# Nanobody substitutions against Rru_A2144

The target was UPF0386 protein Rru_A2144 from Rhodospirillum rubrum.

Target sequence: MTISRTEQRVLHVLALGGRILHERGEGPKITTITCVTRDGLILADCDLAVFSRLRRRRLIESRAGGPYRLSPLGRAMVRPQSDNQGHITC

Starting nanobody, numbered sequentially rather than by an antibody scheme: EVQLVESGGGVVQPGGSLRLSCAASGFTGSFDFSAWYRQAAGIERELIASILSRGTRYYVDSVKGRFTISRDNSENTMYLQMNSLRAEDTGLYYCARATRGPIITQYWGQGTLVTVSS

Modelled complex:
């Protein structure tokens, strides 16, 4: 699974306690997202395209329609290893 | 220059209510993201409530059902109604608002202190 530099940055923010807020338009489709860090800053790199790819790959998930967080798979992809095991760079 | 000014903080007994206001000046557009954050002593600032451009609201679990975020776009003012206050709600409350454009710009107020004590 290939993770872009931007996607890695988003996953890292979520691992540190960030969240992706979302809003739907007229239908069931999410049309707006806002990724915030734990301490309240907006991560501009996380746009709708980045969000959509992370969701399709099941690296992020929502519970009961709430903000998106790392899924178990997403958390495993972010964890750094001392032995050059993964292709995720933070 | 855009300024956000919070008001409405104070000292209140457990179970009491407060209404915080966040007035924006120096800005003529509309905000795409509006939120309240709080910072208790020794704890990092946390997002507690937000309202997005189409009116979708989010609350952290610890305040859900007790706090209500709202806004008045004609007055460029955002509110936080806080009911059933608890000692753990004590802290500095900041409003933040943001616009989306080629660059996301986020503005912060100075904070208003809420103390919940018996």
């Amino acid at each position: 699974m290939t993770i872009s530099r931007t996607e890695q940055r988003v996953l890292h923010v979520l691992a540190l306690g960030g969240r992706i807020l979302h809003e739907r338009g007229e239908g069931p489709k999410i049309t707006t997202i806002t990724c915030v860090t734990r301490d309240g800053l907006i991560l501009a790199d996380c746009d709708l395209a980045v969000f959509s790819r992370l969701r399709r790959r099941r690296l992020i998930e929502s519970r009961a329609g709430g903000p998106y967080r790392l899924s178990p798979l997403g958390r495993a992809m972010v964890r750094p290893q001392s032995d050059n095991q993964g292709h995720i760079t933070c | 220059e855009v300024q956000l000014v919070e008001s409405g903080g104070g000292v209140v007994q457990p179970g009491g209510s407060l209404r915080l206001s966040c007035a924006a000046s120096g800005f003529t557009g509309s905000f795409d993201f509006s939120a309240w954050y709080r910072q208790a002593a020794g704890i990092e600032r946390e997002l507690i409530a937000s309202i997005l451009s189409r009116g979708t609201r989010y609350y952290v679990d610890s305040v859900k059902g007790r706090f209500t975020i709202s806004r008045d776009n004609s007055e460029n003012t955002m509110y936080l109604q806080m009911n059933s206050l608890r000692a753990e709600d004590t802290g500095l409350y900041y409003c933040a608002r943001a616009t989306r454009g080629p660059i996301i710009t986020q503005y912060w107020g100075q904070g208003t202190l809420v103390t919940v004590s018996s």

All structures and binding changes here were predicted computationally, and none was measured.

## 1. Positions 57 and 103

The first mutant had lysine in place of Arg57 in CDR2 and threonine in place of Ile103 in CDR3. Neither original residue touched the target consistently. Predicted binding stayed level, so the starting design remained the baseline. The replacements made no lasting contact either, which probably explains why they mattered little.

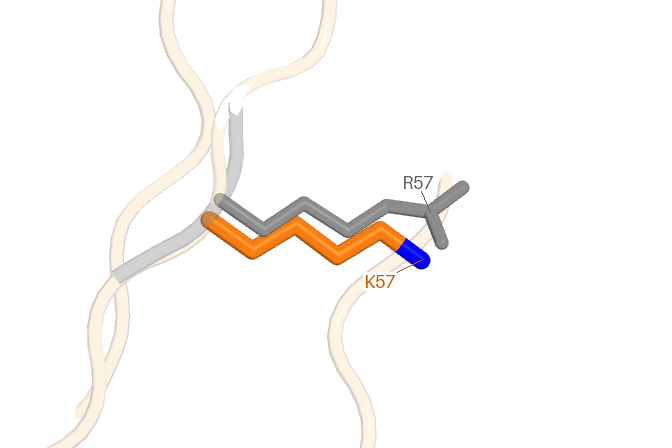
Lysine in place of Arg57, with the old side chain gray and the new one orange; target residues, blue in close-ups, were too distant to draw. In every panel, a dashed line is a polar contact in that particular model; some don't hold up in repeat predictions, and the text doesn't count them.

## 2. Positions 50, 53, 54 and 58

CDR2 received tyrosine in place of Ser50, phenylalanine in place of Ser53, aspartate in place of Arg54 and isoleucine in place of Tyr58. Ser50 had grazed target Leu21, Ser53 and Arg54 had hydrogen-bonded to target Glu23, and Tyr58 had rested against target Leu21 and Pro67.

The set greatly weakened predicted affinity and was dropped. No reliable binding mode emerged. Crowding, or an acid placed near target Glu23, could have contributed.

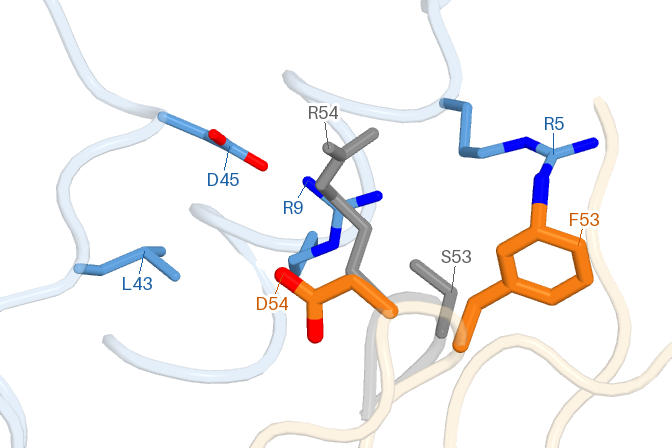
Aspartate in place of Arg54 and phenylalanine in place of Ser53, with the old binder overlaid on the new pose, near target Arg5, Arg9, Leu43 and Asp45.

## 3. Position 52

This mutant had only phenylalanine in place of Leu52, a CDR2 residue lying against target Leu21, His22 and Glu23. Following the substitution, the binder was predicted to bind more tightly and became the baseline.

The ring kept those contacts and also reached target Thr32 and Thr34. Covering more of the target's strands with a broad, flat side chain apparently outweighed losing Ser53's hydrogen bonds to target Glu23 and Phe33's contact with target Ile42.

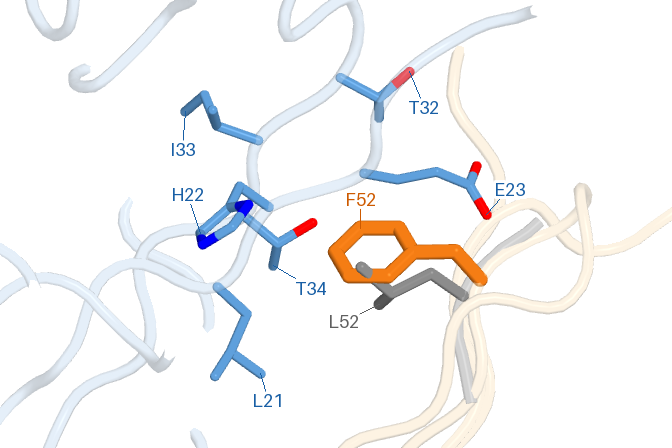
Phenylalanine in place of Leu52, beside target Leu21 to Glu23 and Thr32 to Thr34.

## 4. Positions 52, 54, 100 and 106

Next came histidine in place of Phe52, asparagine in place of Arg54, and tyrosine in place of both Arg100 and Gln106. Phe52 had covered the strands, and Arg54 had formed a salt bridge with target Glu26. In CDR3, Arg100 had hydrogen-bonded to target Ile33 and Thr34, and Gln106 to the backbone of target Gly40 and Ile42.

The combination was a large loss for predicted binding and was discarded. Without a trustworthy pose, no single substitution could be blamed.

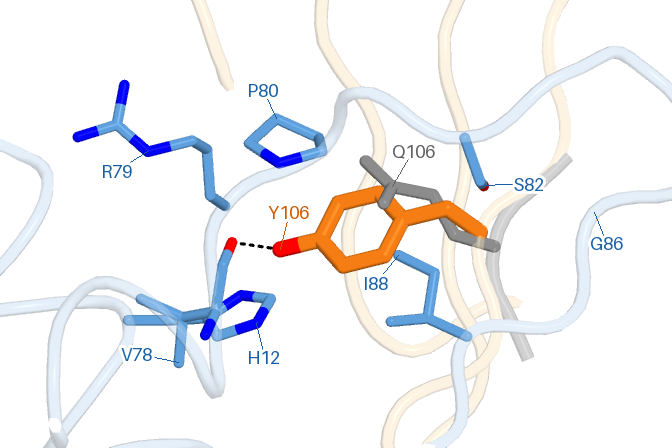
Tyrosine in place of Gln106, with the old binder overlaid on the new pose, near target His12, Val78, Arg79 and Pro80.

## 5. Positions 52 and 58

Threonine in place of Phe52 and histidine in place of Tyr58 changed the CDR2 rings resting on target Leu21. Predicted binding dropped sharply, and the baseline stood. The complex could not be modelled with confidence, but smaller, more polar side chains plausibly covered that leucine poorly.

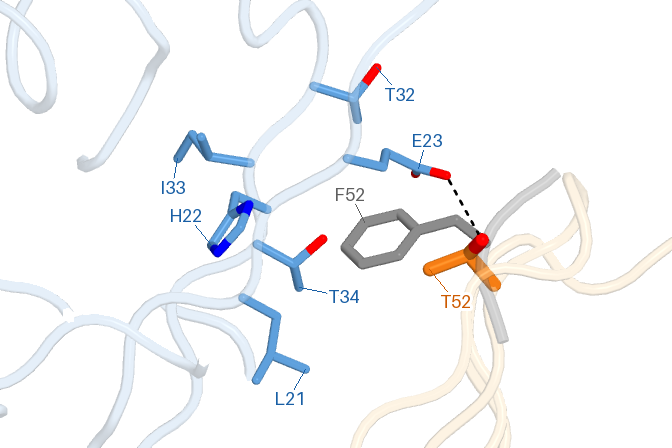
Threonine in place of Phe52, with target Leu21 to Glu23 and Thr32 to Thr34.

## 6. Positions 98 and 104

This mutant put leucine in place of both Ala98 and Ile104 in CDR3. Ala98 had brushed target Ile42, while Ile104 had lain against target Ile42 and Ala44. The pair improved predicted affinity and entered the baseline.

Leu98 made no persistent contact, and Leu104 kept only target Ala44. Binder Leu47 now reached target Val36 and Phe52 reached target Ile33, but Arg45 and Gln106 lost their hydrogen bonds to the target backbone. These mixed changes did not clearly explain the gain.

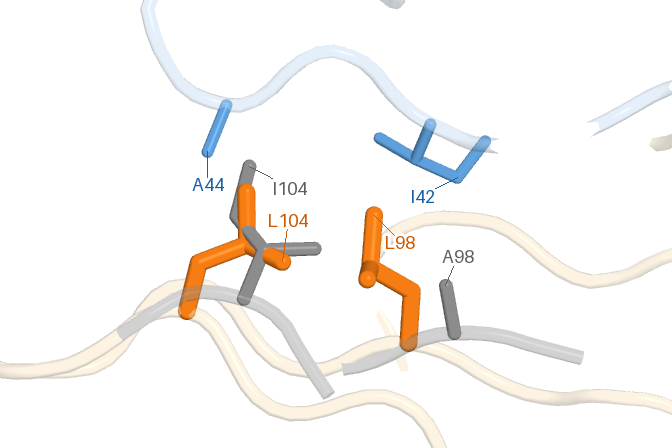
Leucine in place of Ala98 and Ile104, with target Ile42 and Ala44.

## 7. Positions 33, 53, 98 and 100

The substitutions were leucine in place of Phe33, arginine in place of Ser53, alanine in place of Leu98 and histidine in place of Arg100. Phe33, in CDR1, had touched target Leu21 and Thr34, and Arg100 had bonded to target Ile33 and Thr34. The others had made little or no contact.

The mutant was expected to bind about as tightly as the baseline and was not kept. Leu33 preserved the packing and His100 the bond to target Thr34, which may have sufficed.

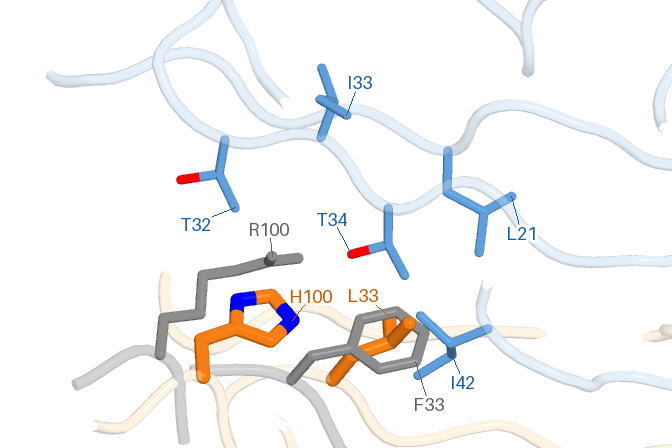
Leucine in place of Phe33 and histidine in place of Arg100, with target Leu21, Thr32 to Thr34 and Ile42.

## 8. Positions 52 and 58

Here the binder had arginine in place of Phe52 and glutamate in place of Tyr58. Phe52 had spanned the strands, while Tyr58 had contacted target Leu21, His22 and Pro67. The pair was a heavy loss for computed binding and was rejected. No dependable pose was found, possibly because burying charges against a partly nonpolar surface is costly.

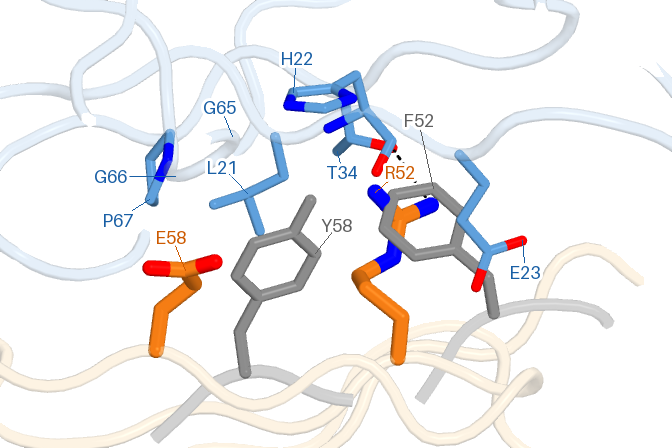
Arginine in place of Phe52 and glutamate in place of Tyr58, near target Leu21, His22, Glu23 and Pro67.

## 9. Position 100

Histidine in place of Arg100 was tested alone. The arginine had hydrogen-bonded to target Thr34 and the backbone of target Ile33. Predicted binding held level, and the baseline was unchanged. His100 made no stable contact here, suggesting that those bonds contributed little overall.

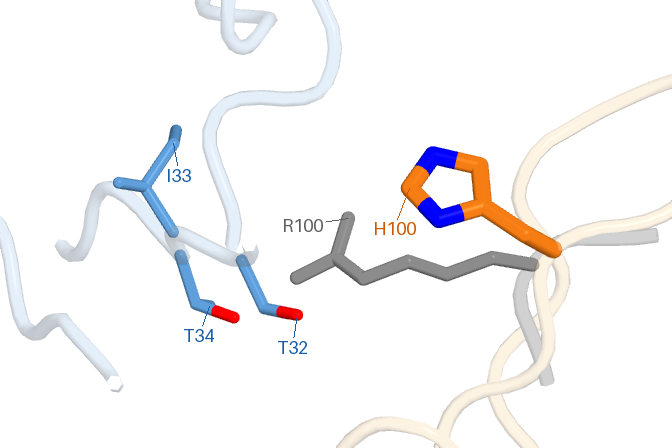
Histidine in place of Arg100, with target Thr32, Ile33 and Thr34.

## 10. Positions 32 and 33

CDR1 received proline in place of Asp32, which had no regular target partner, and leucine in place of Phe33, which touched target Leu21 and Thr34. This weakened predicted affinity, and the mutant was set aside.

Pro32 grazed target Thr32 and Leu33 kept the packing, but Phe52 lost target Ile33 and Thr34. Since Leu33 had been tolerated in mutant 7, proline's backbone constraint was a plausible but unproven cause.

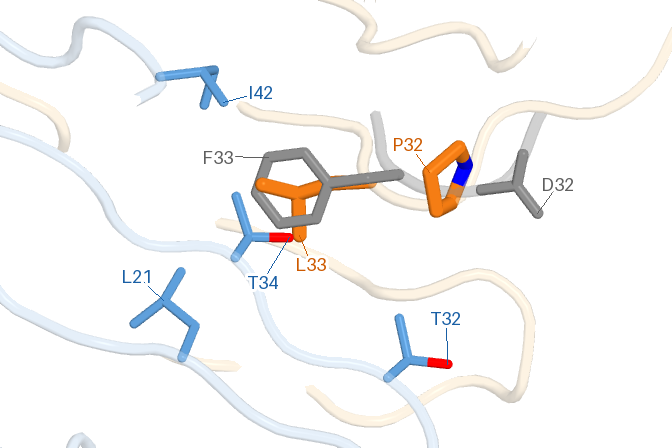
Proline in place of Asp32 and leucine in place of Phe33, with target Leu21, Thr32, Thr34 and Ile42.

## 11. Positions 52 and 54

This mutant had lysine in place of Phe52, the ring across the strands, and tyrosine in place of Arg54, which lay along target Glu23 and Gly25. It was predicted to bind far less tightly and went no further. Its placement was uncertain, though the result fitted a preference for a nonpolar ring at binder position 52.

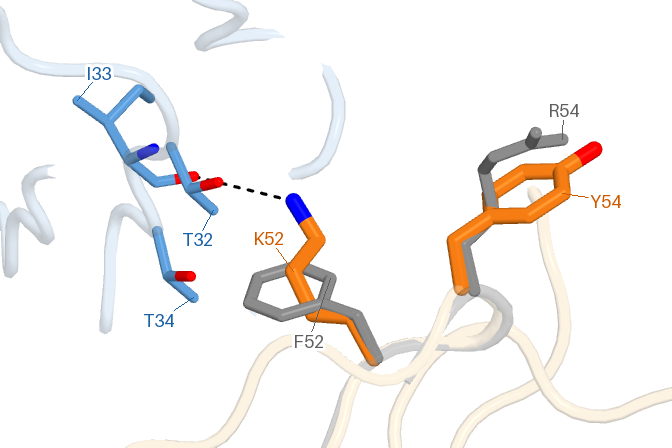
Lysine in place of Phe52 and tyrosine in place of Arg54, with the old binder overlaid on the new pose, near target Thr32 to Thr34.

## 12. Positions 33, 52, 53 and 103

Leucine in place of both Phe33 and Phe52 came with arginine in place of Ser53 and glycine in place of Ile103. Both rings had touched target Leu21 and Thr34, whereas the other residues had scarcely engaged the target. The set was a large loss for modelled binding and was not retained.

Neither leucine reached target Thr34, and Leu52 also fell short of target Thr32 and Ile33. Reduced coverage probably hurt, despite a backbone hydrogen bond from Arg53 to target Glu23. Glycine may also have loosened CDR3.

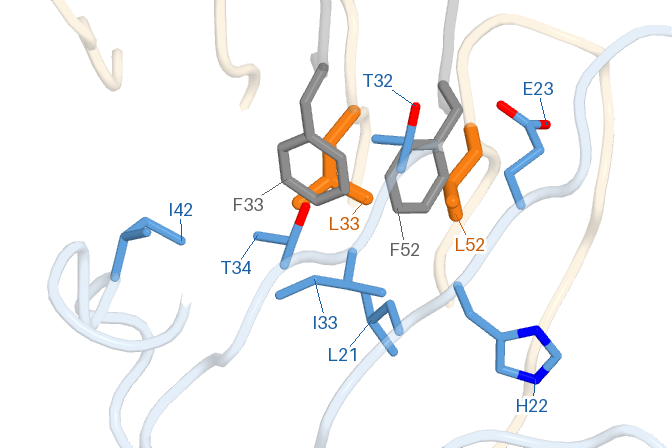
Leucine in place of Phe33 and Phe52, with target Leu21 to Glu23, Thr32 to Thr34 and Ile42.

## 13. Position 53

Arginine in place of Ser53 was tried alone, where serine had only skimmed target Glu23. Predicted binding stayed about level, so the baseline remained. Arginine likewise made only glancing contact, and the opposite charges formed no salt bridge.

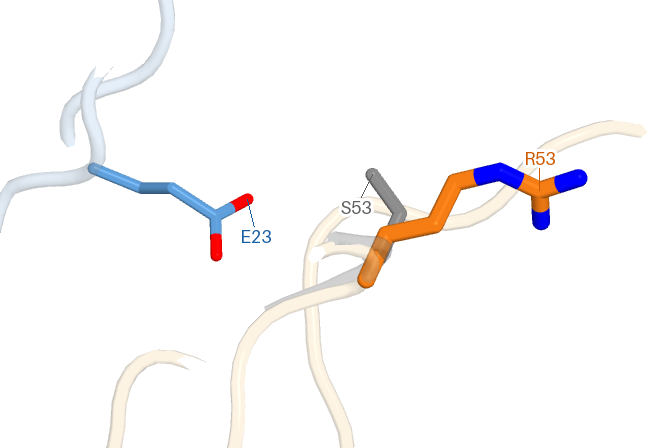
Arginine in place of Ser53, beside target Glu23.

## 14. Positions 53, 98, 100 and 104

This mutant combined arginine in place of Ser53, alanine in place of Leu98, histidine in place of Arg100 and isoleucine in place of Leu104. Ser53 and Leu98 had made little or no contact, Arg100 had bonded to target Ile33 and Thr34, and Leu104 had touched target Ala44. Predicted affinity improved slightly, making this the baseline and undoing mutant 6's substitutions.

Ile104 regained target Ile42, and His100 bonded to target Thr34. Binder Arg45 and Gln106 recovered hydrogen bonds to the backbone of target Asp39 and Gly40, respectively. A better fit along that loop may have helped, but no substitution could be credited alone.

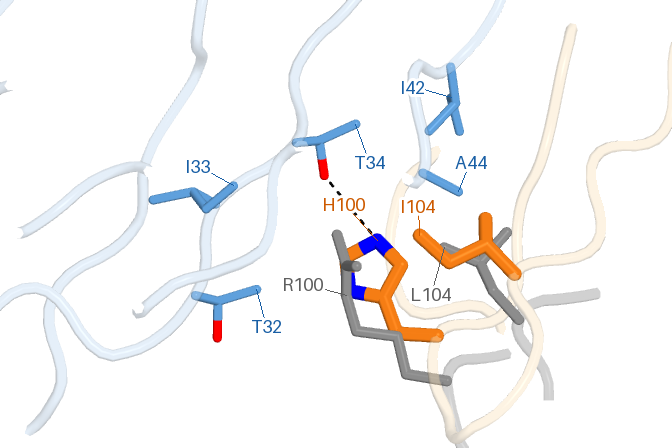
Histidine in place of Arg100 and isoleucine in place of Leu104, with target Thr32 to Thr34, Ile42 and Ala44.

## 15. Positions 33 and 106

Tyrosine in place of Phe33 accompanied tryptophan in place of Gln106. Phe33 had rested on target Leu21, Thr34 and Val36, and Gln106 had bonded to the backbone of target Gly40 and Ile42. Predicted binding fell steeply, and neither substitution was kept.

The pose shifted, Tyr33 missed target Val36, and binder Glu44 lost its salt bridge to target Arg38. Trp106 lay against target Thr34 and Ile42 without glutamine's hydrogen bonds. The extra bulk may have displaced the binder.

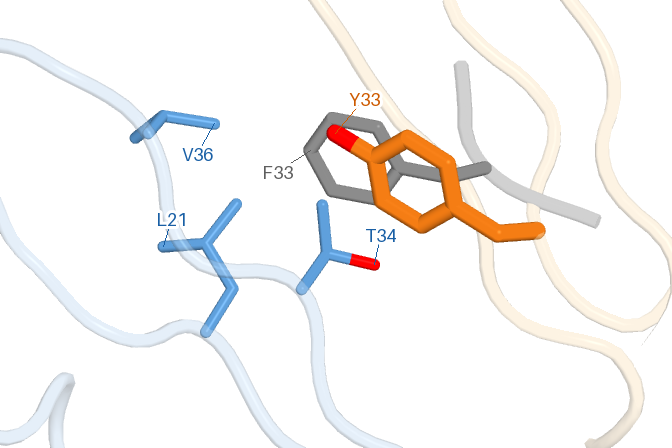
Tyrosine in place of Phe33, with target Leu21, Thr34 and Val36.

## What the predictions favored

Mutant 14 was the best overall, with far better predicted binding than the start. It carried phenylalanine in place of Leu52, arginine in place of Ser53 and histidine in place of Arg100.

Final sequence: EVQLVESGGGVVQPGGSLRLSCAASGFTGSFDFSAWYRQAAGIERELIASIFRRGTRYYVDSVKGRFTISRDNSENTMYLQMNSLRAEDTGLYYCARATHGPIITQYWGQGTLVTVSS

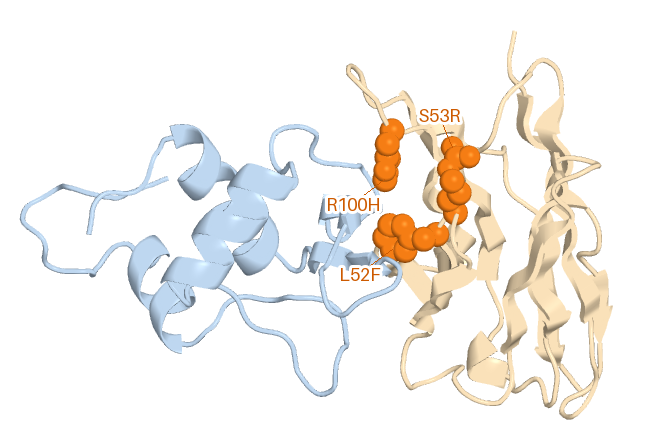
The final complex, with the target pale blue, the binder pale orange and side chains differing from the start as orange spheres.

The predictions favored a nonpolar aromatic ring at binder position 52, bridging the target strands around Leu21 and Thr34. Phenylalanine there was the only substitution that helped by itself. Binder Phe33 and Tyr58 completed this patch, while residues 54 to 56 held target Glu23 through their backbone.

Along the target loop from Arg38 to Ala44, the best model used an acid at binder position 44, hydrogen-bonding side chains at Tyr37, Arg45 and Gln106, and nonpolar packing from Ile104 and Trp108. These roles were inferred from contacts rather than tested singly. Binder positions 53, 57, 100 and 103 tolerated some change.

The predictions argued against polar or charged residues at binder position 52, replacing Tyr58, large aromatics at 106 and possibly proline at 32, although each of these was seen only alongside other substitutions.